# Substitutions in an antibody Fv against a Brachionus lipocalin-domain protein

The target is a lipocalin/cytosolic fatty-acid binding domain-containing protein from Brachionus.

Target sequence: MASELLGTWILEQSENINEYFKQLGMAANRRKVAVTIKPSVVISKSDDDLWCIAIDMKSKGTETVFRVGNEVDSSNELKYVFDIRFYFDSRKRCRSVFHFENPNKLIQKMHFIDTEESQVIIREITTDGNLLETMEMNGVQATRLFKRA

Starting Fv, with heavy chain (HC) and light chain (LC) each numbered sequentially: VH: DVQLQESGPSLVKPSQTLSLTCSVTGDSITSGRWSWIRKFPGNRLEYMGYVKPDGSTYYNPSLKSRISITRDTSKNQYYLDLNSVTTEDTATYYCANGGGRYWGQGTLVTVSA VL: DIVLTQSPATLSVTPGNSVSLSCRASQSVKNLLHWYQQKSHESPRLLIKYAKTLMSGIPSRFSGSGSGTDFTLSINSVETEDFGMYFCQQVRKDPPTFGGGTKLEIK

Backbone model:
């Protein structure tokens, strides 16, 4: 019943993040900065089954609030990927639907409104009890591994 | 400093239940996953199962309904019961945290008539 | 179950030389692979987590590489305390399985 996904998660390791950002359309000079950011993740749920994934990136954070199965605006998640602190790359708009494959595996399917592209982000608990985030777009897969804070 | 220690009998007869205790200090057994692993003669390691923070369990299908992992959070201990043992269950049994950083010393359990 | 095949089964080395130990998975485990050392009469000791992250207190002569199905543990300039058994473990899918081990011994 209780998901092990709930809690605060600290980044331990990333793989292939530069290539994933390239698929999202991030320019090379911005990718050099973006790959150095070590996000933390807070996953929470209210008593009435409203979920929140809060991503804290060094200088600013974002939140995605959702009910499982409902489509939600997730454009804010992309603002830090495209370095939107300068406003020039905020045109990527996307919506997400979240579903659980099991209590410890949450699948986020994202649809990009302007390009009609899609990607998948999977957040799951590994057999050793840590958070694995897998991000896949255009056949390019990246991962982040987090330990519980 | 996290420490784990296995305790229980070193000799068990065939068809009986093998019962072991893991005593944990330095961390709460309600934090993260806690596991049982055994090493057979000949250096083969087998992951037996684990208890999750909410008290639910995972068991290796190779052990099916023979295995039970339980815990006592007030004592900060978790337990292994392996039913209907045979001589093929002779092994060194370890408790370990889910991440594999901390292991007990191991206890050899021999199954013999 | 994901099968991990370690090779060679035994590796004889003169101290000071460098070695590489192989672990191959029957299907992708991404980077979710750990390396352990086990000496006689000791518990396993976690050396490397997630293919390449060296655990605190482990000498820098140890390193790990690979992802997917092919993984390597490297020991640069083997020391006498390094002899023993080495196991890989995948933590991608339940049950988390171990390799059959490589025995590192003095030549």
């Amino acid at each position: 019943m209780a998901s092990e996904l709930l809690g605060t998660w600290i980044l331990e390791q990333s793989e292939n993040i530069n290539e994933y950002f390239k698929q999202l359309g991030m320019a090379a000079n911005r990718r050099k900065v973006a790959v150095t950011i070590k996000p933390s993740v807070v996953i929470s749920k209210s008593d009435d089954d409203l979920w929140c994934i809060a991503i804290d990136m060094k200088s600013k954070g974002t939140e995605t609030v959702f009910r499982v199965g409902n489509e939600v605006d997730s454009s804010n998640e992309l603002k830090y990927v495209f370095d939107i602190r300068f406003y020039f790359d905020s045109r990527k708009r996307c919506r997400s639907v979240f579903h659980f494959e099991n209590p410890n595996k949450l699948i986020q399917k994202m649809h990009f409104i302007d390009t009609e592209e899609s990607q998948v982000i999977i957040r799951e608990i590994t057999t050793d009890g840590n958070l694995l985030e897998t991000m896949e777009m255009n056949g390019v897969q990246a991962t982040r591994l987090f330990k519980r804070a | 400093d996290v420490q784990l220690q296995e305790s229980g009998p070193s000799l068990v007869k065939p068809s009986q239940t093998l019962s072991l205790t893991c005593s944990v200090t330095g961390d709460s057994i309600t934090s993260g996953r806690w596991s049982w692993i055994r090493k057979f003669p000949g250096n083969r390691l087998e992951y037996m199962g684990y208890v999750k923070p909410d008290g639910s369990t995972y068991y290796n299908p190779s052990l099916k309904s023979r295995i039970s992992i339980t815990r006592d959070t007030s004592k900060n201990q978790y337990y292994l019961d392996l039913n209907s043992v045979t001589t093929e269950d002779t092994a060194t049994y370890y408790c370990a945290n889910g991440g594999g950083r901390y292991w007990g010393q191991g206890t050899l359990v021999t199954v013999s008539a | 179950d994901i099968v991990l095949t370690q090779s060679p089964a035994t590796l004889s080395v003169t101290p000071g030389n460098s070695v590489s130990l192989s672990c191959r998975a029957s299907q992708s485990v991404k980077n979710l692979l750990h390396w352990y050392q086990q000496k006689s009469h000791e518990s396993p000791r976690l050396l490397i987590k997630y293919a390449k992250t060296l655990m605190s207190g482990i000498p820098s002569r140890f390193s790990g590489s690979g992802s997917g199905t092919d993984f390597t543990l490297s020991i640069n300039s083997v020391e006498t305390e390094d002899f023993g058994m080495y196991f890989c473990q995948q933590v991608r899918k339940d049950p988390p399985t171990f390799g059959g081990g490589t025995k590192l011994e003095i030549k």

All structures here are computed models, and every binding outcome is a prediction rather than a measurement.

## Round 1: HC R33L + LC V91F

HC R33 forms a salt bridge with target E4, hydrogen-bonds to the T126 and T127 backbone, and touches G129. LC V91 hydrogen-bonds through its backbone to target T127 and rests against D128.

Predicted binding is far weaker, and the complex cannot be modeled reliably. Leucine lacks arginine's polar chemistry and phenylalanine may crowd the target loop, so either could be responsible. The starting design remains the incumbent.

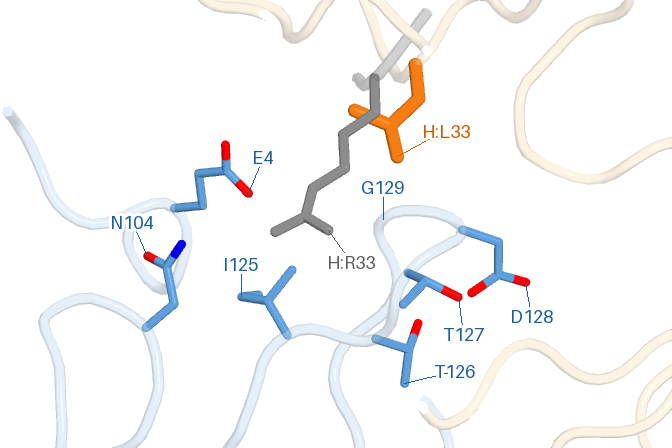
HC R33L near target E4 and T126–G129, with the old side chain gray, the new one orange and target residues blue. Throughout, dashed lines are the polar contacts of just the one model drawn; the discussion ignores those that don't recur across predictions.

## Round 2: LC K30Y + LC V91G

LC K30 donates a hydrogen bond to target T134, while LC V91 lies against the T127–D128 loop.

The pair is expected to hurt greatly, and no dependable pose emerges. Tyrosine may fit poorly, or glycine may loosen CDR-L3.

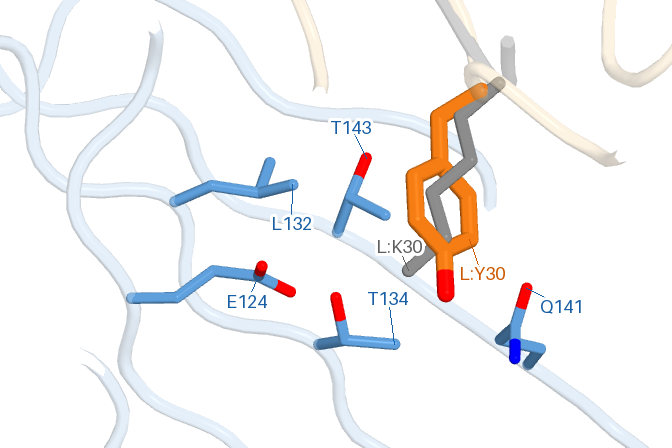
LC K30Y with target L132, T134, Q141 and T143.

## Round 3: HC P53R + LC L32N

HC P53 touches target E4, and LC L32 sits against target T126 and L145.

Predicted binding falls sharply, leaving the docking uncertain. Asparagine plausibly suits this greasy patch poorly, though losing proline could also reshape CDR-H2.

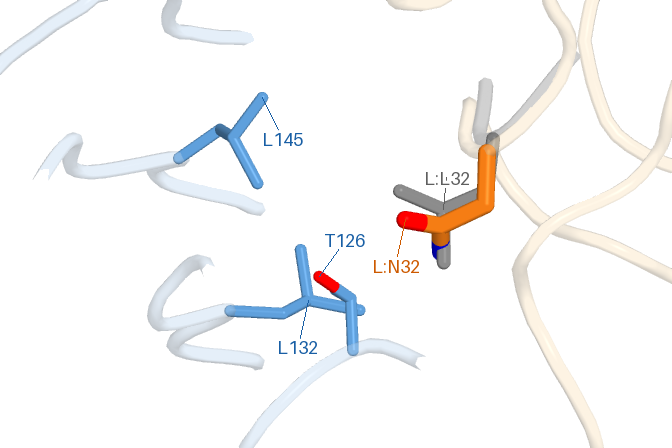
LC L32N with target T126, L132 and L145.

## Round 4: HC R33A

Alanine replaces the HC arginine that links target E4 to the T126–T127 backbone.

This alone makes predicted binding far weaker, with no trustworthy pose. Arginine's long, charged side chain probably anchors the complex, and its loss could be enough to explain round 1.

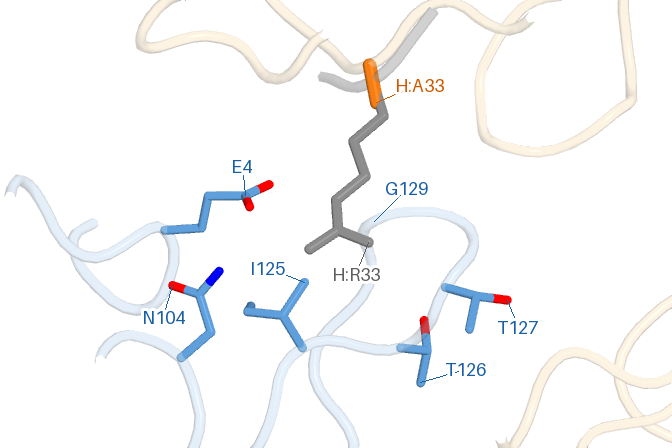
HC R33A, laid onto the earlier design's pose, with target E4, T126, T127 and G129.

## Round 5: LC K30H + LC N31F

LC K30 hydrogen-bonds to target T134. LC N31 hydrogen-bonds to target Q13 and touches E15.

Together the substitutions are expected to hurt. LC H30 meets target T134 and T143 and hydrogen-bonds to Q141, while LC F31 covers target Q13, S14, E15 and L145. Elsewhere, a salt bridge forms between HC K52 and target E4, and LC H34 loses its hydrogen bond to target D128. This mixed exchange does not readily explain the decline.

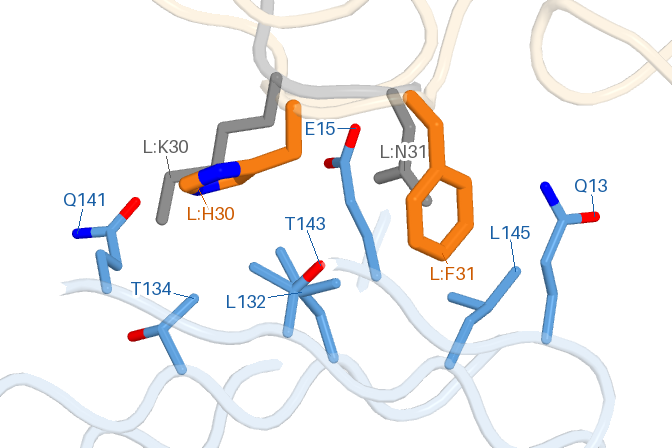
LC K30H and N31F with target Q13, E15, T134, Q141 and L145.

## Round 6: LC N31F + LC D94H

LC N31 again starts beside target Q13 and E15, and LC D94 touches target T127.

Predicted binding is stronger, and this design becomes the incumbent. LC F31 spreads over target Q13, E15, T143 and L145, while LC H94 keeps the T127 contact. LC K30 shifts from target T134 toward L132 and Q141.

The ring may bury more strand surface, and removing aspartate may suit this acidic region, but neither effect is isolated. Since F31 also appears in round 5, the accompanying substitution evidently matters.

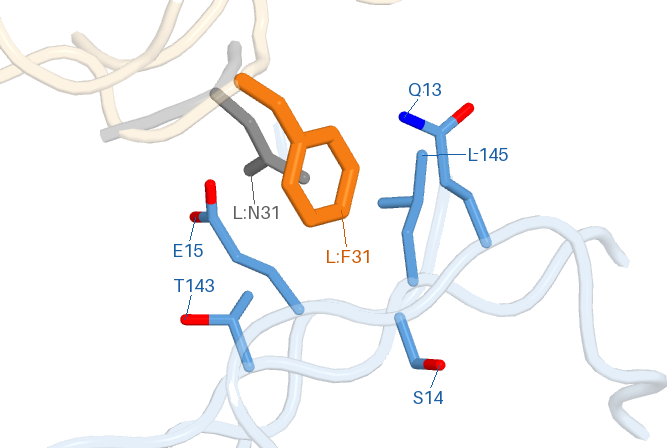
LC N31F with target Q13, S14, E15, T143 and L145.

## Round 7: LC L32G

In the incumbent, LC L32 nestles against target L132 and L145.

Removing its side chain weakens predicted binding. Glycine makes no lasting target contact, and a new salt bridge from LC K30 to target E124 does not compensate. The two target leucines appear to need a nonpolar partner.

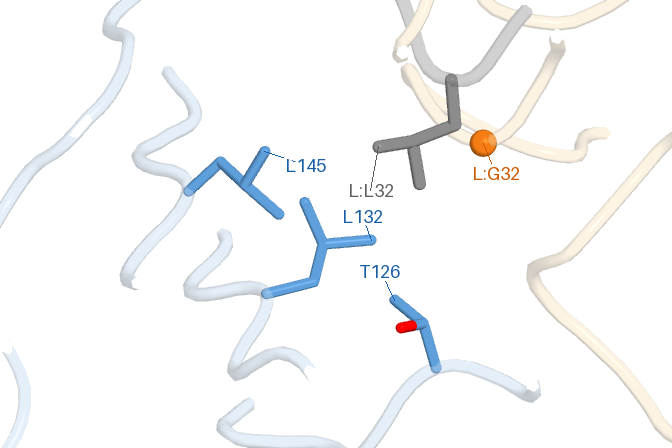
LC L32G with target T126, L132 and L145.

## Round 8: LC F31S + LC Y50F

LC F31 covers target Q13, E15, T143 and L145. LC Y50 lies against target E12 and L145, hydrogen-bonds to D128 and N130, and binds Q13 through its backbone.

Predicted binding is much weaker. LC S31 offers only a hydrogen bond to target E15. LC F50 retains the packing and backbone bond but has no hydroxyl for target D128 and N130. Both losses probably contribute, in unknown proportions.

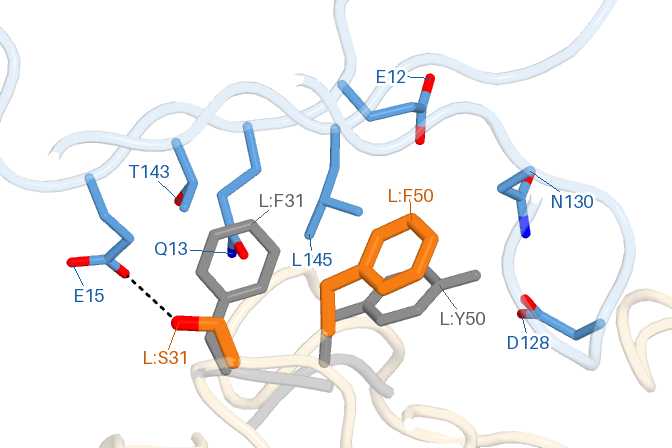
LC F31S and Y50F with target Q13, E15, D128, N130 and L145.

## Round 9: HC R33A

This substitution returns in the current incumbent, where HC R33 touches target D128 alongside its earlier partners.

Once more it is expected to hurt severely, and the pose is unresolved. The improved light chain apparently cannot make up for the arginine.

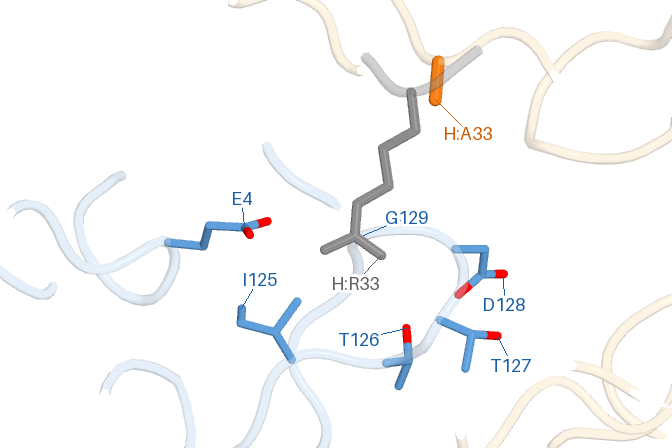
HC R33A with target E4 and I125–G129.

## Round 10: LC L32W + LC Y50S

LC L32 contacts target L132 and L145. LC Y50 also meets L145, while hydrogen-bonding to target Q13, D128 and N130.

The pair has far weaker predicted binding and no reliable placement. Tryptophan may overfill leucine's space, and serine is probably too short to reach tyrosine's side-chain partners.

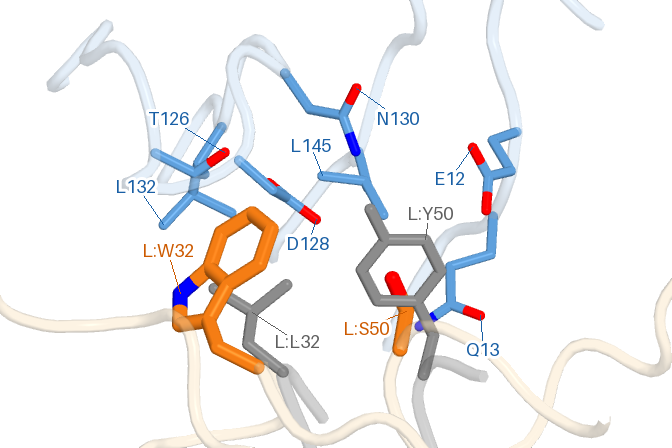
LC L32W and Y50S with target D128, N130, L132 and L145.

## Round 11: LC K30H + LC V91G

LC K30 now touches target L132 and hydrogen-bonds to Q141. LC V91 holds target T127 through its backbone.

A large drop in binding is predicted. LC H30 contacts target L132 and T143 without the Q141 bond, and LC G91 keeps the backbone bonds. Farther away, HC R33 releases the target T126 backbone, and LC K49 switches its salt bridge from target E12 to D128. A more flexible CDR-L3 might unsettle the interface, but histidine may share the blame.

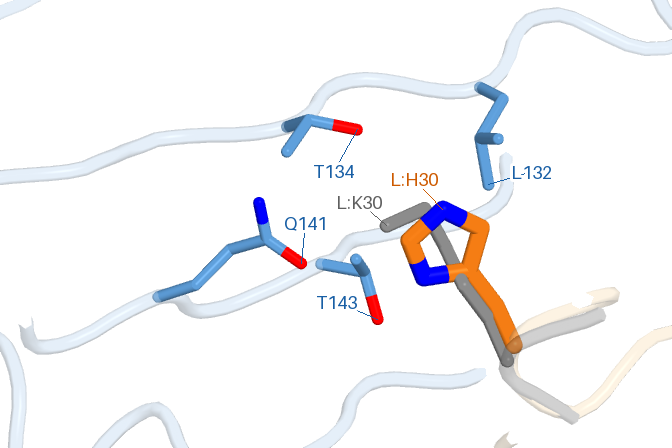
LC K30H with target L132, T134, Q141 and T143.

## Round 12: LC V91L

The incumbent's LC V91 engages target T127 through backbone hydrogen bonds.

Leucine is expected to help, giving a new incumbent. It preserves those bonds and reaches target D128, a contact valine made in the starting design but no longer makes. The longer side chain likely fills the space beside the loop better.

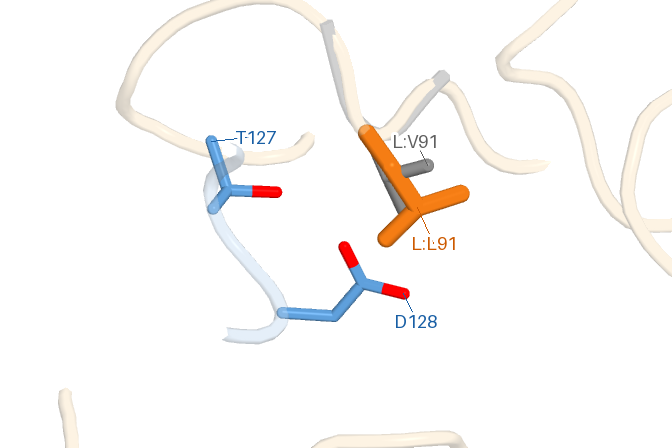
LC V91L with target T127 and D128.

## Round 13: LC P96I

LC P96 rests against target T127.

Predicted binding is essentially unchanged, so the incumbent keeps proline. Isoleucine makes the same contact, although LC L91 loses its bond to the target T127 backbone. Either nonpolar side chain seems adequate.

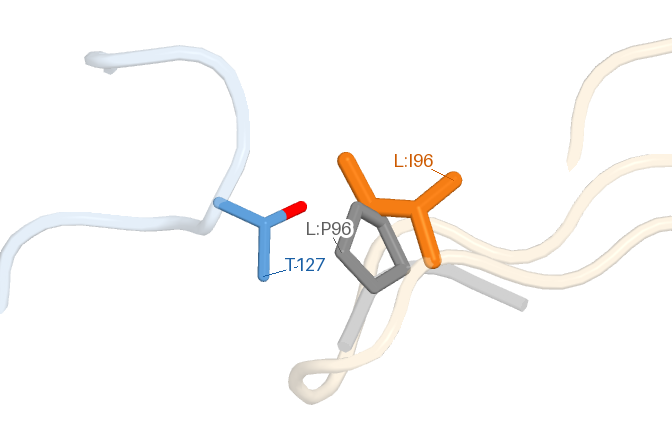
LC P96I with target T127.

## Round 14: LC L32I + LC Y50E

LC L32 adjoins target L132 and L145, while LC Y50 spans target E12, Q13, D128, N130 and L145.

This combination weakens predicted binding. LC I32 keeps leucine's contacts. LC E50 retains target Q13 and L145 but loses the D128 and N130 hydrogen bonds and places negative charge near E12. Glutamate is the likelier cause, though it is not tested alone.

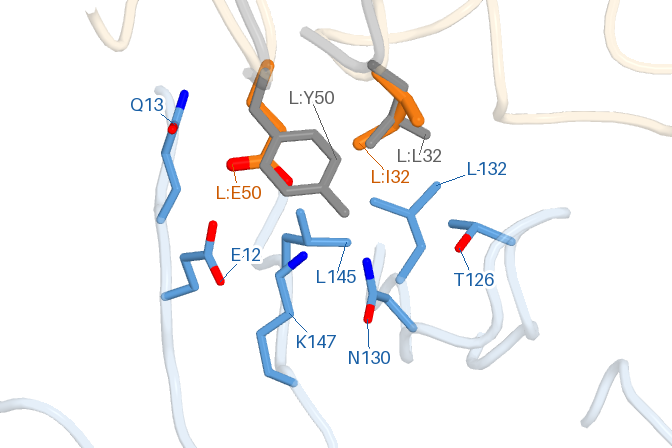
LC L32I and Y50E with target E12, N130, L132 and L145.

## Round 15: HC G98A + LC K30Q

HC G98 only grazes target D128. LC K30 touches target L132 and hydrogen-bonds to Q141.

Predicted binding strengthens, and both substitutions enter the incumbent. The methyl of HC A98 settles against target D128, and LC Q30 hydrogen-bonds to target T134 and T143. Filling a small gap and pairing an amide with threonine hydroxyls are both plausible gains, which this round cannot separate.

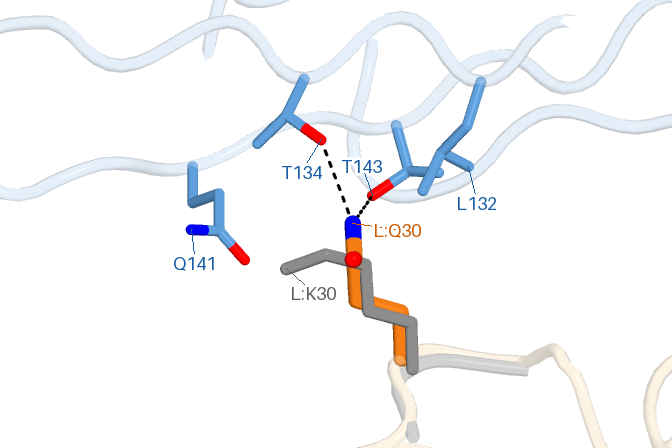
LC K30Q with target L132, T134, Q141 and T143.

## The resulting design

The best design carries HC G98A and LC K30Q + N31F + V91L + D94H. Its interface is modeled with confidence, and its predicted binding is far stronger than the starting design's.

Final sequence: VH: DVQLQESGPSLVKPSQTLSLTCSVTGDSITSGRWSWIRKFPGNRLEYMGYVKPDGSTYYNPSLKSRISITRDTSKNQYYLDLNSVTTEDTATYYCANAGGRYWGQGTLVTVSA VL: DIVLTQSPATLSVTPGNSVSLSCRASQSVQFLLHWYQQKSHESPRLLIKYAKTLMSGIPSRFSGSGSGTDFTLSINSVETEDFGMYFCQQLRKHPPTFGGGTKLEIK

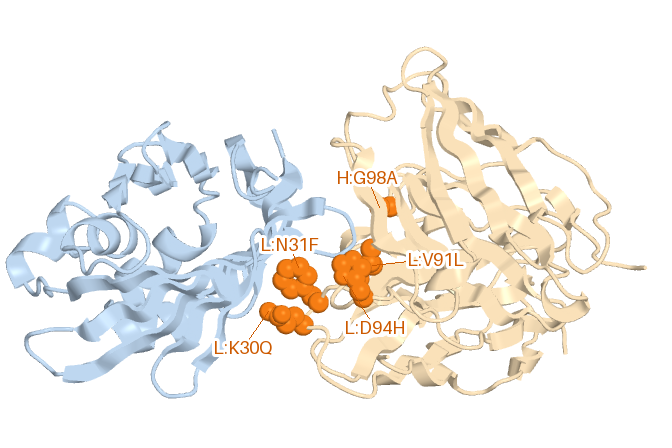
The final complex, with the target pale blue, the binder pale orange and side chains that differ from the start as orange spheres.

## What the target wants

At the target's T126–G129 loop, the predictions favor arginine at HC 33, which also reaches target E4, and leucine at LC 91. Histidine at LC 94 and alanine at HC 98 accompany gains, while LC 96 accepts proline or isoleucine.

Across the target's strands, they favor leucine at LC 32 against L132 and L145, and tyrosine at LC 50 for both packing and hydrogen bonding. Phenylalanine at LC 31 and glutamine at LC 30 also look suitable, on evidence from paired substitutions. Salt bridges from HC K52, LC K49 and LC R92 to target E4, E12 and E124, respectively, complete the modeled interface, though these positions are never varied.

The predictions argue most clearly against shortening HC R33 or stripping the side chain from LC L32. More tentatively, they disfavor rings at LC 30, glycine at LC 91, and replacing LC Y50, particularly with an acid beside target E12.